Interviewer: The target is a MazG nucleotide pyrophosphohydrolase domain protein from Leptospira weilii: MIPNEVFEKIILERIRQESLREEGKFKYTAATPCLREELKLSILVEEVGEVAKCLNESQHGTHALEKELIQIMAVCLAWLESDSFR

The starting binder is a nanobody: QVQLVESGGGSVQAGGSLRLSCAASGVISSINAMGWFRQAPGKQREFVAAILIPSGYPYYADSVKGRFTITRDNAKNTMYLQMDSLKPEDTAVYYCNALSVDDDGDTDFYWGQGTQVTVSS

In silico complex, binder last:
Amino acid sequence: MIPNEVFEKIILERIRQESLREEGKFKYTAATPCLREELKLSILVEEVGEVAKCLNESQHGTHALEKELIQIMAVCLAWLESDSFR
Amino acid sequence: QVQLVESGGGSVQAGGSLRLSCAASGVISSINAMGWFRQAPGKQREFVAAILIPSGYPYYADSVKGRFTITRDNAKNTMYLQMDSLKPEDTAVYYCNALSVDDDGDTDFYWGQGTQVTVSS
């Protein structure tokens, strides 16, 4: 069973990513209307790259890995919310 | 570093309305979003609504869309949840939440103590 805390973290990270788009730190999220599917994939692959960097550098520890995995899940959630699936 | 105080809970009959408030204090300049979660007895806590602090853009769970409205007062650092067309399944403890992002990109979550909402048929 997935802990309730994990679902909360994913939701909160999803909202954090939209707040950063609103501030101009991101141009878009995977939920942005009319965004090309290739760009949504690019956003996701970038987050996967952060996981790889975390593991390759061995400088982060398990908390850092959890953080990056939660970010991946939030990108997937944004994509599932988008007009691709409506 | 951030304190959240909820108010406005109570009992109401189905179809009625309530307005919840959540006042934020402390180091509030770093708050990027605020929101509401709820927990019914014996159930997991679930997302209800959130509002982005810079823009005021709202997000809603599907179960409350069209019935609940989240707003904020920037001058008072207070978030409101207007709950209309209430149903018995809305009965829960409602928790205010704030999301803070510091200069390093680290994220902190702050929770209020909760306020009870009871909707009777």

How does it sit?

Designer: It lies along a helical stretch of the target. Numbered sequentially, its framework residues F37, R45 and F47 meet target E8, I11, L12 and I15. CDR1 and CDR2 reach from target I15 to E23, while CDR3 rests mainly on L12 and R16. All structures and binding effects here are computed predictions, not experimental results.

Interviewer: What happens with N32D+L52N? In the binder, N32 hydrogen-bonds to target S19 and E23, and L52 packs against E18, S19 and E22.

Designer: Predicted affinity decreases, and no reliable pose emerges. Aspartate might repel target E23, and asparagine offers less nonpolar surface than leucine, but the pair cannot separate these effects.

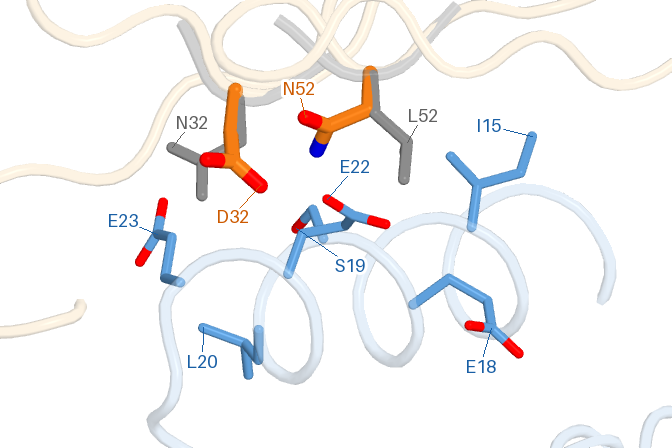
N32D+L52N is laid onto the earlier pose near target E18, S19, E22 and E23, with old side chains gray, new ones orange and target residues blue. Dashes in these pictures mark polar contacts in a single prediction; only those that persist from model to model count as bonds in the text.

Interviewer: And L52N alone, at that same contact with target E18, S19 and E22?

Designer: It too is inferior by the score, with an uncertain placement. Leucine probably covers the carbon portions of those target side chains better than a small polar amide can.

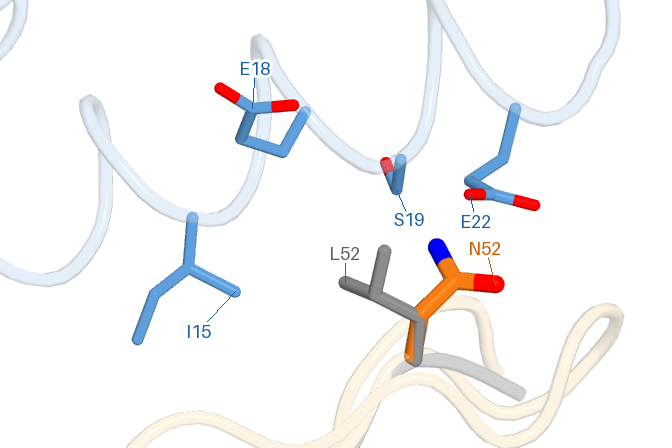
L52N is laid onto the earlier pose beside target I15, E18, S19 and E22.

Interviewer: T107I replaces a CDR3 threonine that leans on target R16.

Designer: That is predicted to be damaging. There is no dependable pose to explain why, though a larger, wholly nonpolar group may suit these charged surroundings poorly.

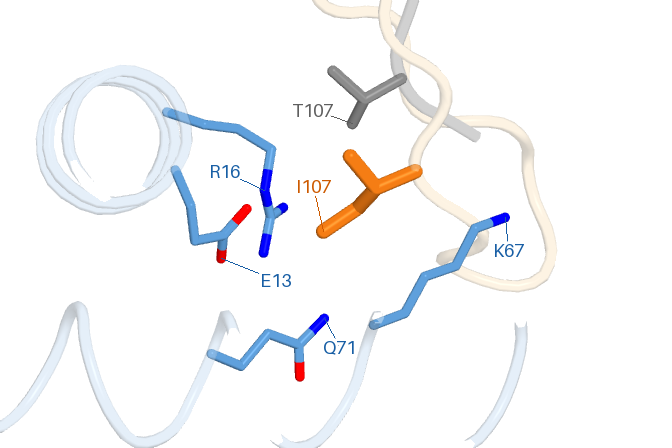
T107I is shown with target E13, R16, K67 and Q71.

Interviewer: What about N32K+G56L? N32 has its hydrogen bonds to target S19 and E23, and G56 has no steady contact.

Designer: Predicted affinity increases, making this the current lead. K32 gives up the S19 contact but packs on target E23 and forms a salt bridge with it. L56 makes no lasting contact, and binder L99 loses target L12. The charge pairing is a plausible cause, although neither substitution is isolated.

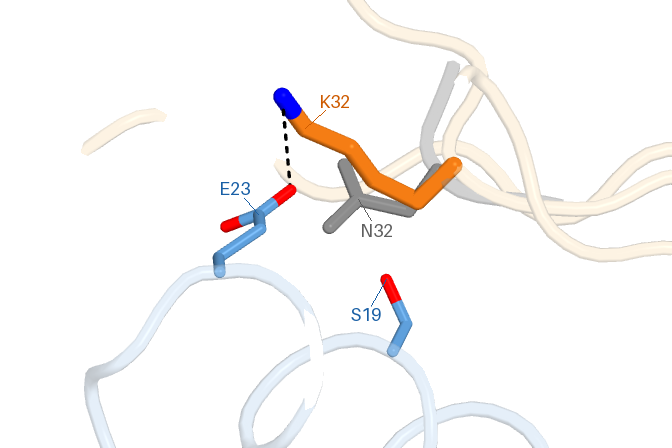
N32K is shown beside target S19 and E23.

Interviewer: L52Y+F109L alters the leucine on target E18, S19 and E22, and the phenylalanine on target L12.

Designer: The variant is far inferior by the score and cannot be placed with confidence. Tyrosine may crowd the helix, or the smaller leucine may cover L12 less well; either or both could matter.

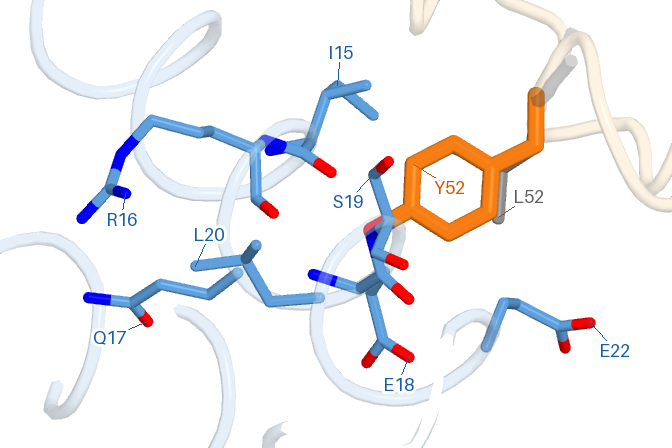
L52Y is laid onto the earlier pose near target I15, E18, S19 and E22.

Interviewer: Neither P54 nor G105 holds a steady target contact. How does P54D+G105D fare?

Designer: Predicted affinity decreases sharply, leaving no trustworthy pose. Added negative charge could be unwelcome near the target's glutamates, and replacing proline and glycine could also reshape the loops.

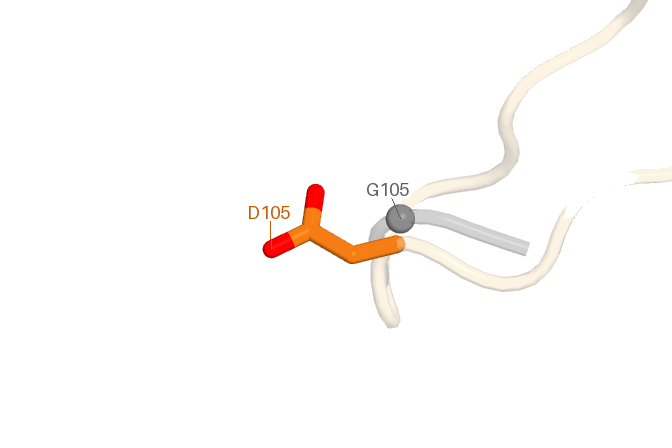
G105D is shown with no target residue close enough to draw.

Interviewer: Take K32A+D106L. K32 pairs with target E23, while D106 has no stable contact in the current lead.

Designer: This is predicted to be severely damaging, and the placement is unresolved. Alanine cannot make the salt bridge, which may explain the loss, but D106L could contribute.

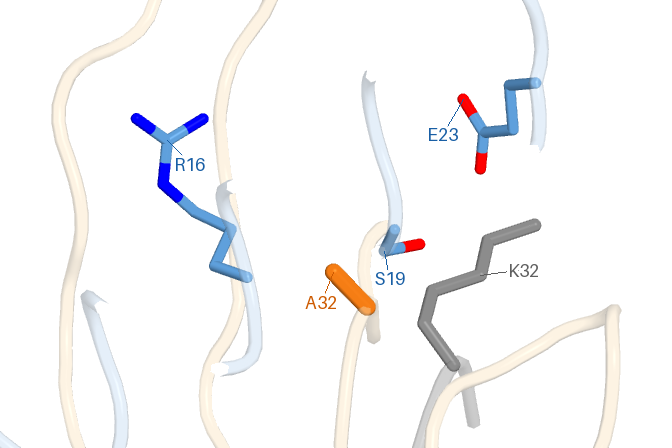
K32A is shown with target R16, S19 and E23.

Interviewer: N97D changes a binder residue that only grazes target L12.

Designer: By the score it is much inferior, with no convincing pose. Since the two side chains are similar in size, I suspect the charge, placed close to nonpolar L12 and acidic E8 on the target.

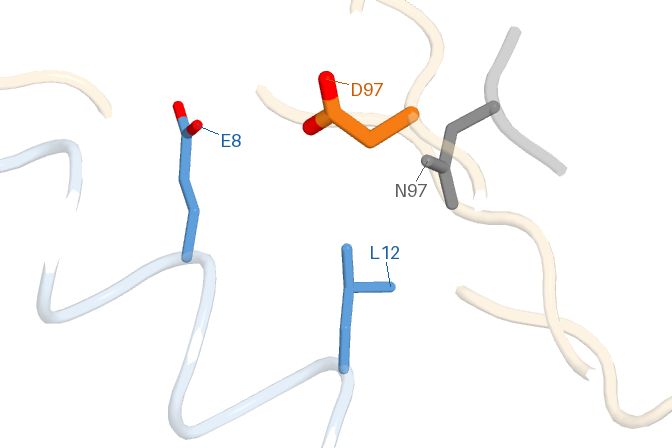
N97D is shown near target E8 and L12.

Interviewer: And Y59V, where the binder's tyrosine lies against target E18?

Designer: Predicted affinity decreases steeply. The pose is uncertain, but valine is probably too short to replace the ring's packing.

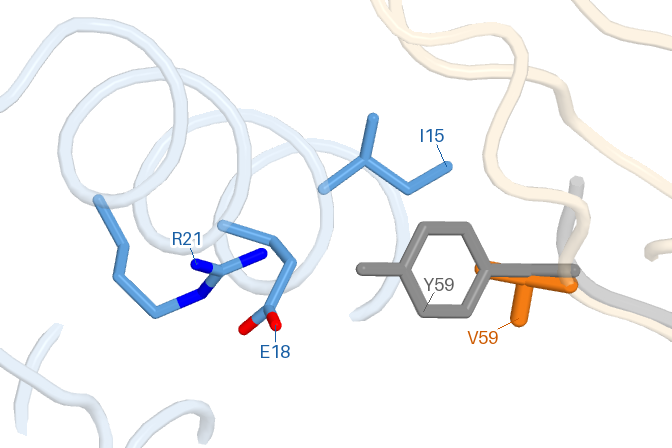
Y59V is shown with target I15, E18 and R21.

Interviewer: D108P substitutes a CDR3 aspartate with no regular target contact.

Designer: It is predicted to be tolerated, scoring about level, and is not carried forward. Proline also stays clear of the target, which may be why little changes, although binder F37 picks up packing on target E8.

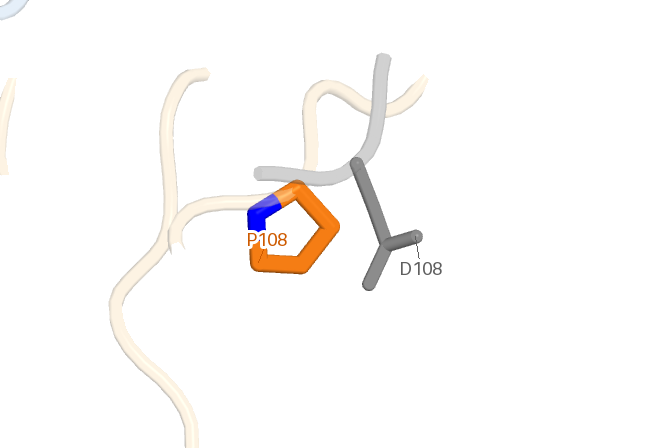
D108P is shown without any target residue in drawing range.

Interviewer: What does V101I do? In the current lead, that valine has no consistent hold on the target.

Designer: The substitution is predicted to be advantageous and joins the current lead. I101 packs against target S19 and L20, while binder L52 lets go of S19. The extra carbon seems to give just enough reach for a nonpolar contact with L20.

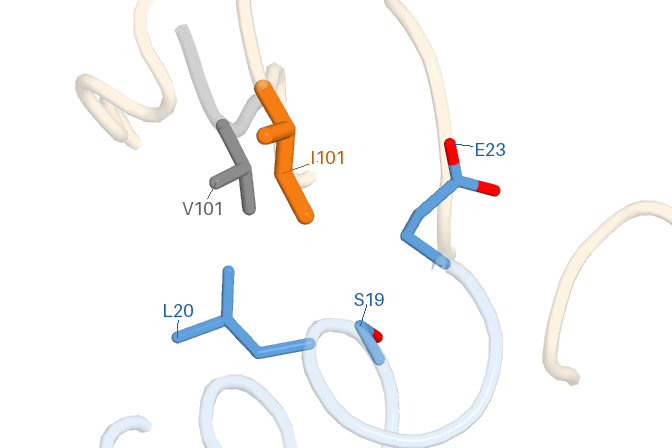
V101I is shown near target S19, L20 and E23, with the old binder laid onto the new pose.

Interviewer: P54K replaces a proline that now just brushes target E22.

Designer: That variant is superior by the score and becomes the current lead. K54 packs on target E22, makes a backbone hydrogen bond with it, and forms a salt bridge to E23. A long, positive side chain appears well matched to these adjacent glutamates.

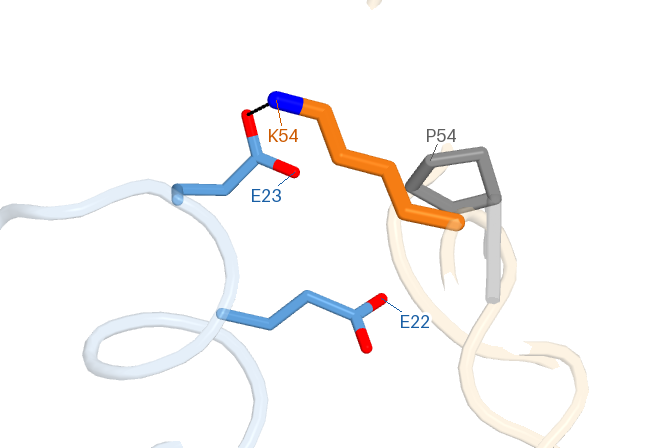
P54K is shown beside target E22 and E23.

Interviewer: What of G105D by itself, with the glycine now only skimming target K25?

Designer: Predicted affinity is essentially unchanged, so the glycine stays. D105 packs on K25 and forms a salt bridge, perhaps too exposed to water to add much. This points toward P54D as the trouble in the earlier pair, though the background has since changed.

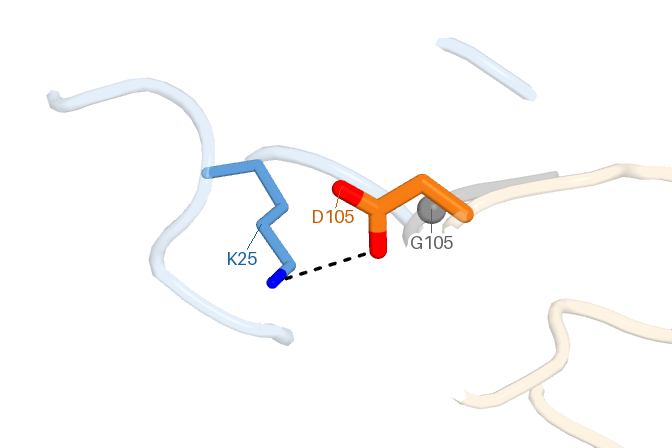
G105D is shown beside target K25.

Interviewer: I53V shortens a CDR2 residue in marginal contact with target E22.

Designer: It is predicted to be tolerated, without a gain, and is not kept. Valine is equally marginal against E22, and binder F37 loses its packing on target E8. The missing carbon apparently does little at the interface.

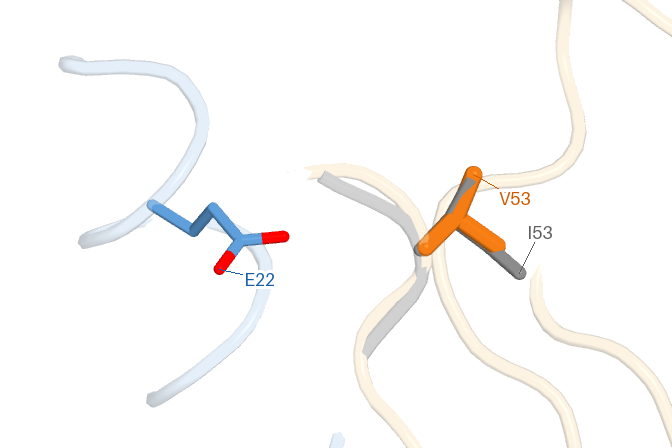
I53V is shown near target E22.

Interviewer: How about A33I? The binder's alanine makes only glancing contact with target I15 and S19.

Designer: It is predicted to be strongly damaging. I33 packs on target I15 and R16, binder F47 and Y59 gain I15, and L52 regains S19. However, binder A50 loses I15, and K54 loses both its packing and its backbone hydrogen bond with E22. The added bulk probably shifts the helix against CDR2, costing more than the new contacts return.

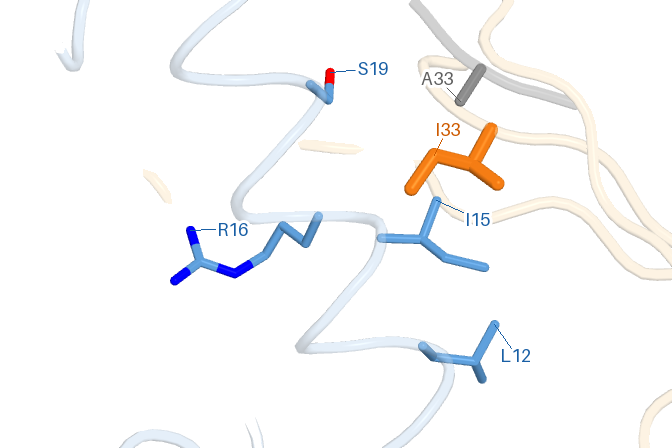
A33I is shown with target L12, I15, R16 and S19.

Interviewer: L52V changes the leucine now resting on target E18 and E22.

Designer: Predicted affinity decreases greatly. V52 keeps only E22, and binder K54 loses its backbone hydrogen bond to that residue. Being nonpolar is apparently not enough here; leucine's length and shape seem to matter too.

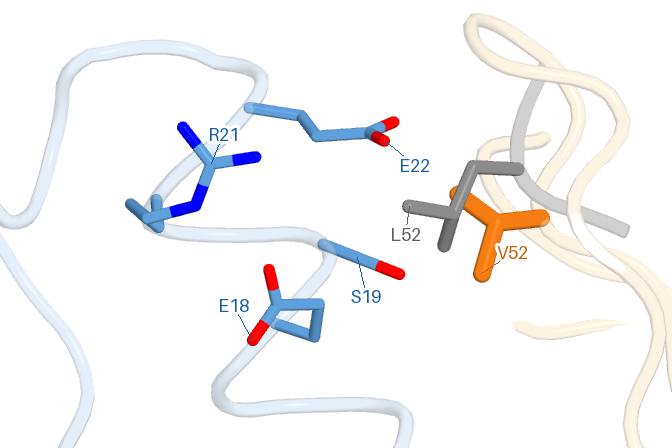
L52V is shown with target E18, S19, R21 and E22.

Interviewer: And N97T, at the asparagine lightly touching target L12?

Designer: The variant is about equal by the score, so the current lead stands. T97 makes no steady contact. That light touch seems dispensable, which fits charge being the problem with aspartate there.

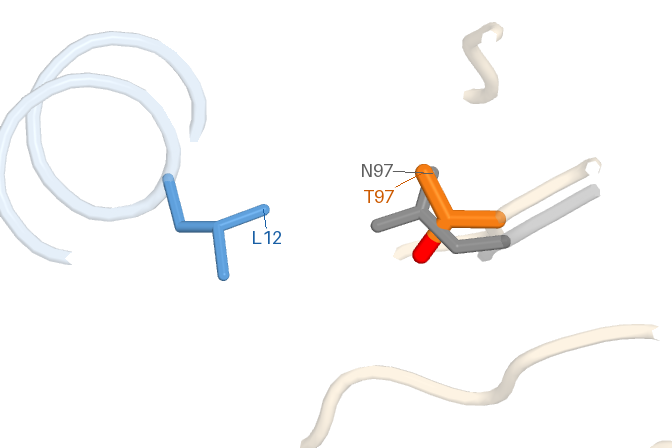
N97T is shown near target L12.

Interviewer: Which design comes out best overall?

Designer: The one carrying N32K+P54K+G56L+V101I. It is far superior to the start by the score, and its predicted interface is moderately confident.

Its sequence is: QVQLVESGGGSVQAGGSLRLSCAASGVISSIKAMGWFRQAPGKQREFVAAILIKSLYPYYADSVKGRFTITRDNAKNTMYLQMDSLKPEDTAVYYCNALSIDDDGDTDFYWGQGTQVTVSS

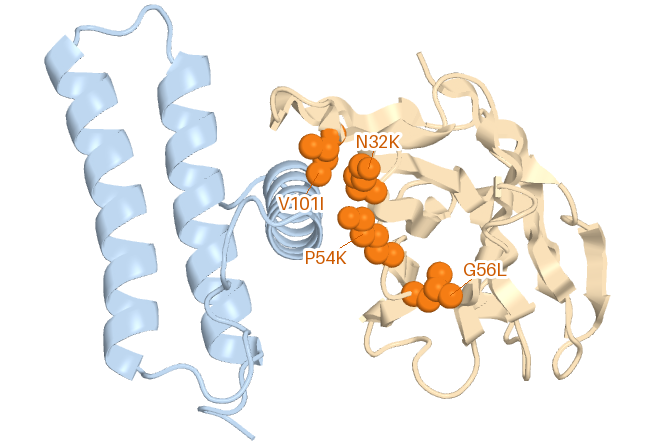
The final complex is shown with the target pale blue, the binder pale orange and the side chains that differ from the start as orange spheres.

Interviewer: So what does this target want from a binder?

Designer: The predictions favor positive charge facing target E22 and E23, supplied by lysines at binder positions 54 and probably 32. They also favor nonpolar side chains of the right size: leucine at 52 across target E18 and E22, and isoleucine at 101 against S19 and L20. Position 33 does better small, and tyrosine at 59 and threonine at 107 both outperform their replacements.

In the model, the rest of the interface comes largely from binder F37, F109 and W111 around target L12, F47 on I11, A50 on I15, L99 on R16, S55 hydrogen-bonding to E22, and R45 pairing with E8. None of these is varied alone, so their individual worth is unknown. Positions 53, 105 and 108 accept the substitutions tried, without benefit.

The predictions argue against bulk at 33, a shorter or polar residue at 52, and negative charge at 97 or, less certainly, at 32 and 54.